# Mutating a minibinder against a cupredoxin domain-containing protein

The target was a cupredoxin domain-containing protein from Betaproteobacteria.

Target sequence: MKLRSLVVIAAVWTLPTFAQELVVYKIVAKDGKLEPALIEVPAGKRFKLEVANEGTTAVEFESKDLKQEKVVAPGAKASLSINALKSGEYKFFDEFHESTAKGKIIAK

Starting binder sequence: MSEEDRKLEAAYIALIFVLIARLERVMREEREARRAGRMSEEARERFEREKRRLKEHIPRKKRRFEEFLRRVAEENAQ

Backbone model:
Amino acid sequence: MKLRSLVVIAAVWTLPTFAQELVVYKIVAKDGKLEPALIEVPAGKRFKLEVANEGTTAVEFESKDLKQEKVVAPGAKASLSINALKSGEYKFFDEFHESTAKGKIIAK
Amino acid sequence: MSEEDRKLEAAYIALIFVLIARLERVMREEREARRAGRMSEEARERFEREKRRLKEHIPRKKRRFEEFLRRVAEENAQ
Repeated sequence: MKLRSLVVIAAVWTLPTFAQELVVYKIVAKDGKLEPALIEVPAGKRFKLEVANEGTTAVEFESKDLKQEKVVAPGAKASLSINALKSGEYKFFDEFHESTAKGKIIAK
Repeated sequence: MSEEDRKLEAAYIALIFVLIARLERVMREEREARRAGRMSEEARERFEREKRRLKEHIPRKKRRFEEFLRRVAEENAQ
């Protein structure tokens, strides 16, 4: 009992708990579109967006609502850290393809 | 300058040119509508909204490009 109990307790307390990484939501830019066009995230939690440009021309991810603007060269990707959002809708688009490359984040 | 930097430089230049070309097109379309006597209140507001957006975005994108070039210059100086 004593030795077995100490080992179990020590193993629990000595195992490292790695810091939680931010949840990453992926957006692919290709063919004048951003996909997915709708992303649901938890309100009140920070997260990351990864914007991957799989096209052959430049992309500029932009959102006034998220306070983000990022140029992404062809074949490149960018990681954007997003502060915790209040419940609501947050629109984004690709400035190069504003009419076709749109989406939104819904924070609930 | 790295290959990544060259691609990003080209992307900034393309962005600025696309926005300038878009502004020129909007201004041309507005002149044509006015000349034809077809400037409804809705059309006028649409032209003004798009011109305002582009006139705000273009200088901001130029500033972002200048910041990028400064960072690249600092990297090359080291």

Every structure and outcome below was computed, with designs judged at their predicted binding interface, and nothing was measured.

## Trial 1: L to M at position 15

Changing L to M at position 15 appeared to impair predicted binding severely. In the starting design, L15 sat on the binder's first helix and rested against the target's E60, E95 and F96. With methionine, the prediction could not place the binder reliably, so there were no new contacts to compare. Both side chains are hydrophobic, but leucine is branched and methionine is longer and floppier, which suggested that shape mattered here.

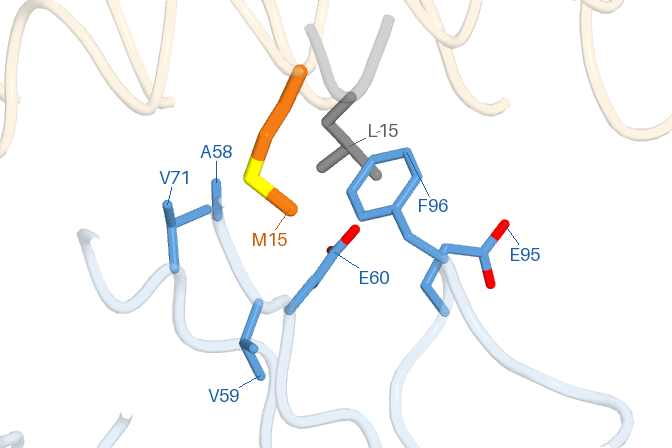
L to M at position 15 with target residues A58, V59, E60, V71, E95 and F96, showing the old side chain in gray, the new one in orange and the target's residues in blue. Only one of the repeated predictions is pictured each time, with dashes for its possible hydrogen bonds; the text goes by what most predictions agree on, which may be fewer bonds.

## Trial 2: R to S at position 60

For R to S at position 60, the predicted binding outlook was strongly negative. The binder's R60, on the second helix, had formed salt bridges with the target's E62 and E69, two acidic residues on strands, and had also lain against E69. Serine only grazed E69. Losing both the positive charge and the reach to deliver it probably explained the drop.

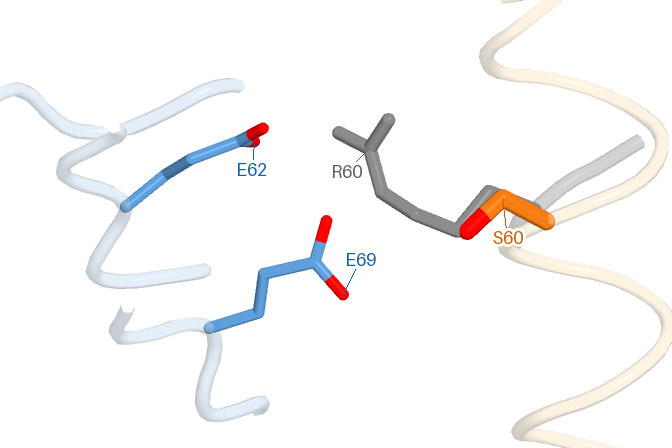
R to S at position 60, with target residues E62 and E69.

## Trial 3: L to R at position 19

L to R at position 19 was flagged as probably far looser in the model than the current lead, still the starting design. L19, on the first helix, had leaned on the target's E95. An arginine beside a glutamate might sound like a natural salt bridge, but the mutant gave no trustworthy bound arrangement. A long, charged side chain may have fitted poorly where leucine had been, though there were no contacts to confirm it.

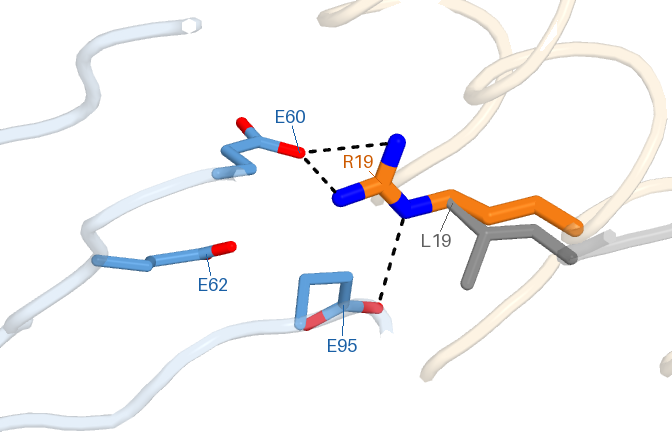
L to R at position 19, with target residues E60, E62 and E95.

## Trial 4: R to N at position 60

Changing R to N at position 60 appeared to weaken predicted binding greatly. Asparagine made a hydrogen bond to the target's E69, and the binder's H57 picked up another to E62, but both of arginine's salt bridges were gone. The same two glutamates had partners, yet the design fell well behind. Together with serine, this suggested that a short, neutral polar group could not stand in for a long, positive one here.

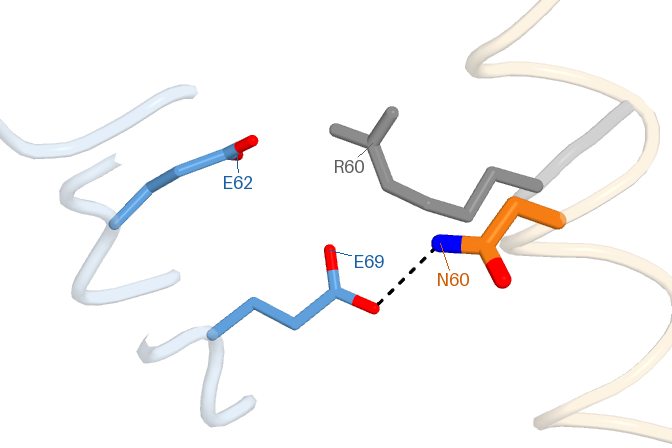
R to N at position 60, with target residues E62 and E69.

## Trial 5: V to H at position 18

The computed outlook for V to H at position 18 was positive, and this design became the current lead. V18, on the first helix, had simply rested on F96 in a target loop. Histidine kept that contact and added a hydrogen bond to the backbone of the neighboring E95. Elsewhere, the binder's R22 gave up its own hydrogen bond to that backbone, and its A11 settled against the target's A73.

Histidine's ring offers both a flat face for packing and nitrogens for hydrogen bonding. That combination plausibly suited a loop presenting an aromatic side chain next to an accessible backbone.

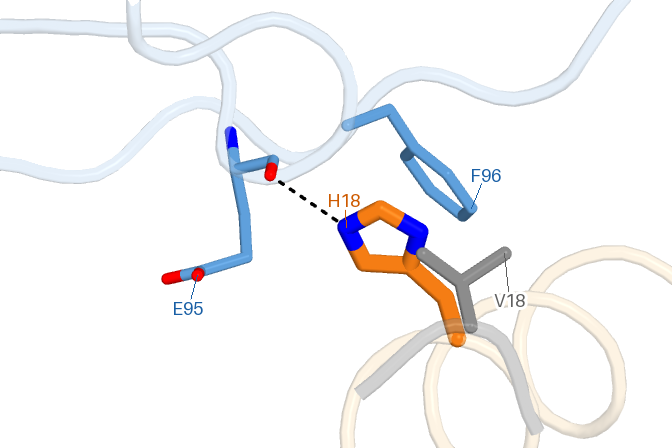
V to H at position 18, with target residues E95 and F96.

## Trial 6: L to M at position 15

L to M at position 15, now alongside H18, came out as probably much looser than the current lead in the prediction. This time methionine could be seen touching the same target residues as leucine: E60, E95 and F96. The differences lay on the binder's second helix. R60 and K61 lost their salt bridges to the target's E62, and R64 lost its bridge to E69, while H57 gained hydrogen bonds to E60 and E69 and contact with E95.

Methionine may have shifted how the whole binder sat. Keeping the same neighbors had evidently not guaranteed the same fit.

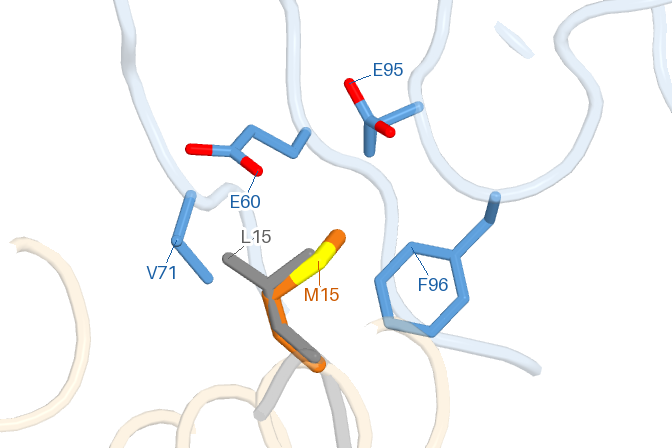
L to M at position 15, with target residues E60, V71, E95 and F96.

## Trial 7: H to L at position 18

Changing H to L at position 18 appeared to impair modelled binding. Leucine still lay against the target's F96 but could not hydrogen bond to the E95 backbone through its side chain. The binder's R22 resumed that bond, and A11 lost its contact with the target's A73, restoring the pattern seen with valine. With both purely hydrophobic residues trailing histidine, the polar ring looked like the useful feature, and H18 stayed.

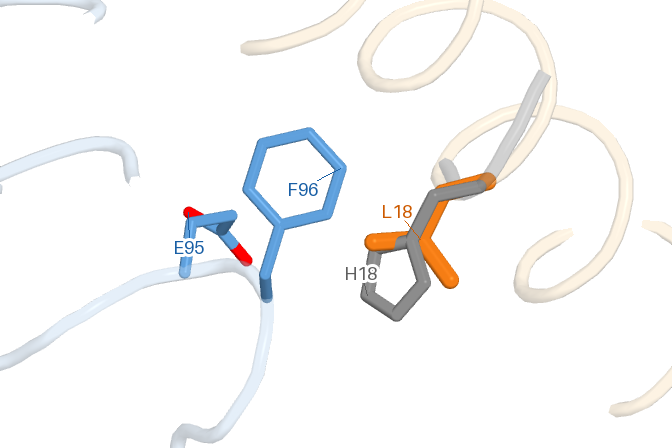
H to L at position 18, with target residues E95 and F96.

## Trial 8: A to D at position 14

For A to D at position 14, the predicted outlook was neutral. A14, on the first helix, had touched the target's F96, and aspartate did the same. A negative charge might seem unwelcome against such an acidic target, but the only contact here was with phenylalanine, and no cost was apparent. The current lead kept alanine.

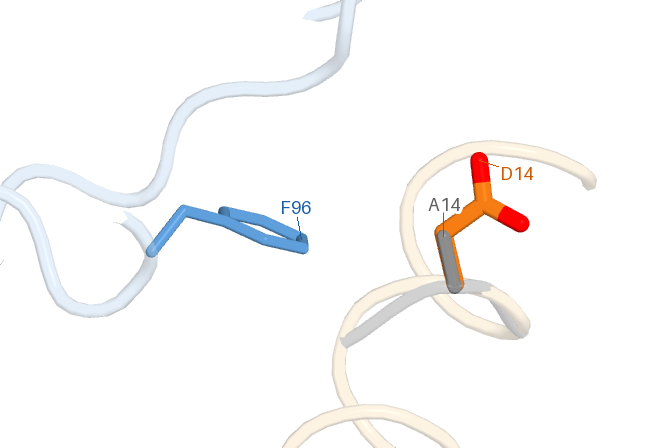
A to D at position 14, with target residue F96.

## Trial 9: K to R at position 7

K to R at position 7 was predicted to be roughly indistinguishable from the current lead. Near the start of the first helix, lysine had only brushed the target's A73 and P74, and arginine came no closer to engaging them. Neither target residue offers a charge to pair with, so exchanging one positive side chain for another probably had little to act on. K7 remained.

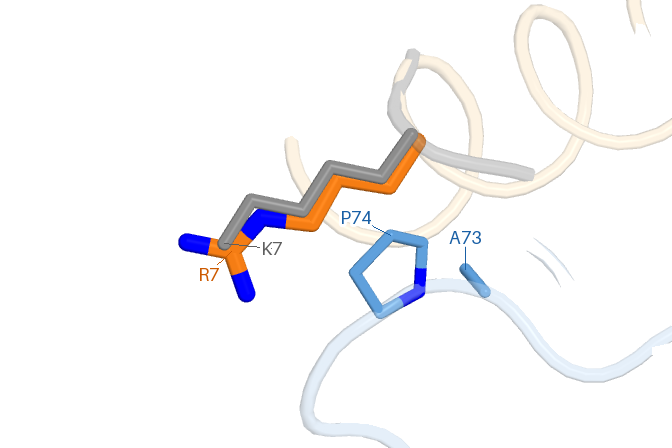
K to R at position 7, with target residues A73 and P74.

## Trial 10: A to L at position 14

Changing A to L at position 14 appeared to reduce predicted binding. Leucine touched the target's F96 just as alanine had, but the binder's A11 came away from the target's A73. Since the somewhat smaller aspartate had been tolerated, leucine's bulk may have nudged this stretch of helix away from the target. More hydrophobic surface beside an aromatic ring was not automatically a gain.

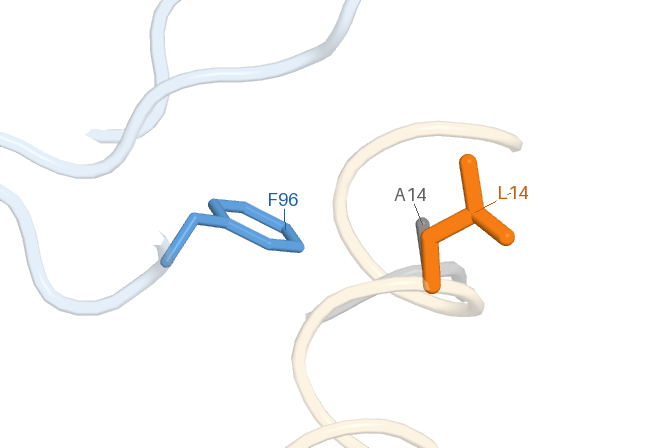
A to L at position 14, with target residue F96.

## Trial 11: E to R at position 75

The modelled outlook for E to R at position 75 was neutral. This position, near the end of the binder's second helix, had no lasting contact with the target as either glutamate or arginine. Even a full charge reversal seemed to count for little so far from any partner, and it was not carried forward.

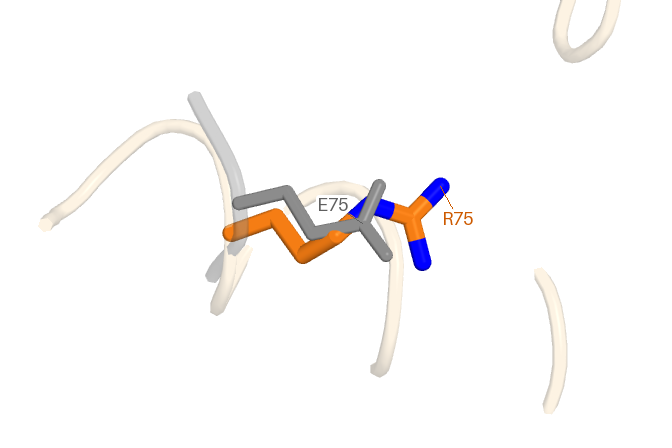
E to R at position 75, with no target residue near enough to be drawn.

## Trial 12: A to G at position 11

A to G at position 11 was flagged as probably looser than the current lead in the model. Alanine's methyl group, on the first helix, had rested on A73 in a target loop. Glycine made only glancing contact with the target's A58, V71 and F96. Losing that small packing surface could have explained the result, as could glycine's tendency to make a helix less stable.

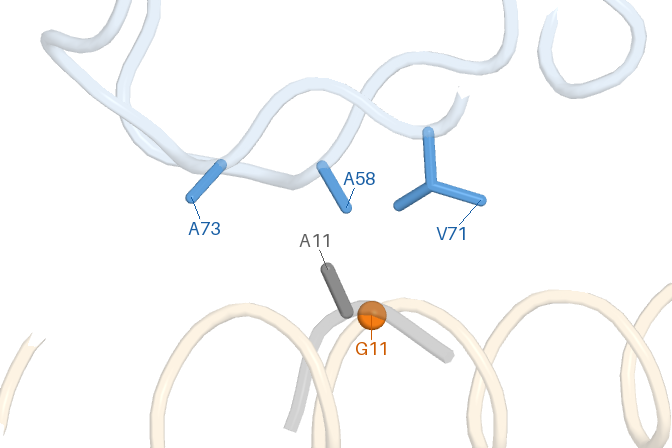
A to G at position 11, with target residues A58, V71 and A73.

## Trial 13: H to K at position 57

Changing H to K at position 57 appeared to improve predicted binding, and the design carrying both H18 and K57 became the current lead. H57, on the second helix, had hydrogen bonded to the target's E95 in the starting design, but by this stage it only skimmed E62 and E95. Lysine lay along E95 and formed salt bridges with both E95 and E98.

Histidine is mostly uncharged at neutral pH, whereas lysine carries a dependable positive charge on a long, flexible arm. That probably let it engage the two loop glutamates more fully.

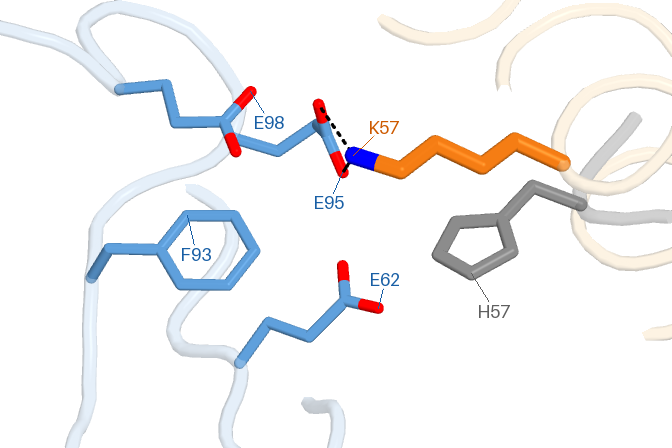
H to K at position 57, with target residues E62, F93, E95 and E98.

## Trial 14: L to Q at position 8

For L to Q at position 8, the computed outlook was neutral. L8, on the first helix, had sat against V71 on a target strand. Glutamine preserved that contact and added a hydrogen bond to the V71 backbone. The new bond may only have offset the loss of hydrophobic character and the cost of taking a polar group out of water. The current lead kept leucine.

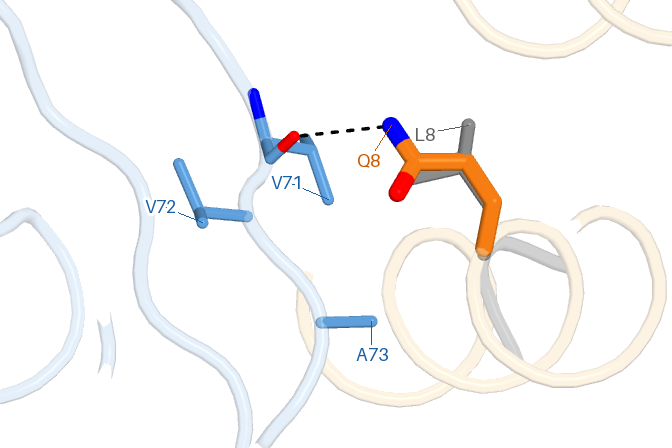
L to Q at position 8, with target residues V71, V72 and A73.

## Trial 15: K to M at position 61

K to M at position 61 was predicted to bind about as tightly as the current lead, and was not kept. K61, on the second helix, had lain against the target's E60 and formed salt bridges with E60, E62 and E69. Methionine just packed against E69. The binder's R60 also lost its bridge to E62, K57 stopped packing on E95, and E50 came near the like-charged E98. In return, the binder's H18 gained contact with E95, and R53 formed a salt bridge to it.

The contacts did not readily explain why so much lost charge pairing cost so little. They also cautioned against blaming trial 6 on broken salt bridges alone.

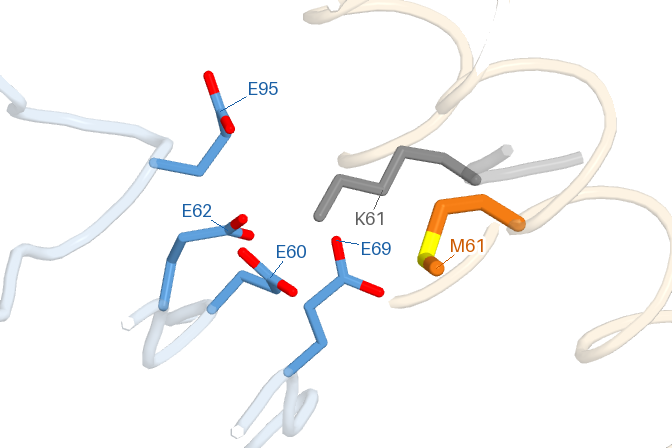
K to M at position 61, with target residues E60, E62, E69 and E95.

## Trial 16: A to D at position 14

Changing A to D at position 14, now with K57 present, appeared to have no real effect on predicted binding. Aspartate again took over alanine's contact with the target's F96, echoing trial 8. Alanine stayed.

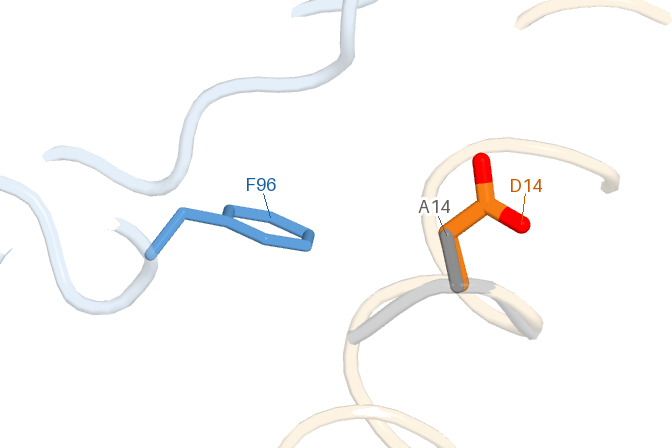
A to D at position 14, with target residue F96.

## The final design and what the predictions favored

The best design carried two mutations, V to H at position 18 and H to K at position 57. It was predicted to bind far better than the starting design, with a confidently modelled interface.

Final binder sequence: MSEEDRKLEAAYIALIFHLIARLERVMREEREARRAGRMSEEARERFEREKRRLKEKIPRKKRRFEEFLRRVAEENAQ

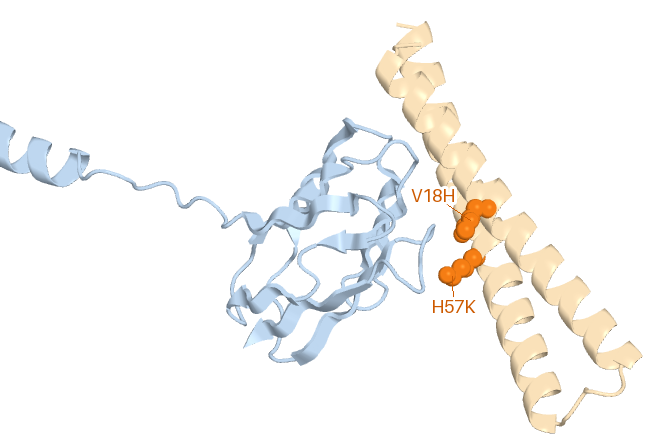
The whole final complex, with the target in pale blue, the binder in pale orange and the side chains that differ from the start as orange spheres.

On the binder's first helix, the predictions favored close-fitting side chains: L15 against the target's E60, E95 and F96, L19 against E95, and a histidine at 18 that could both pack on F96 and hydrogen bond to the E95 backbone. Binder positions 8 and 12 covered the target's V71, with leucine or glutamine serving equally at 8. Alanine was preferred to glycine at 11, and alanine or aspartate to leucine at 14.

Facing the target's glutamates, the predictions favored long, positive side chains, most clearly K57 for E95 and E98 and R60 for E62 and E69. The binder's R22, R53 and R64 added salt bridges but were never mutated, while K61 could give way to methionine. The changes to avoid were methionine at 15, arginine at 19, short neutral residues at 60 and the purely hydrophobic valine or leucine at 18. Positive charge paid off where it could reach a glutamate without disturbing the packing, and swaps at the outlying positions 7 and 75 made no evident difference.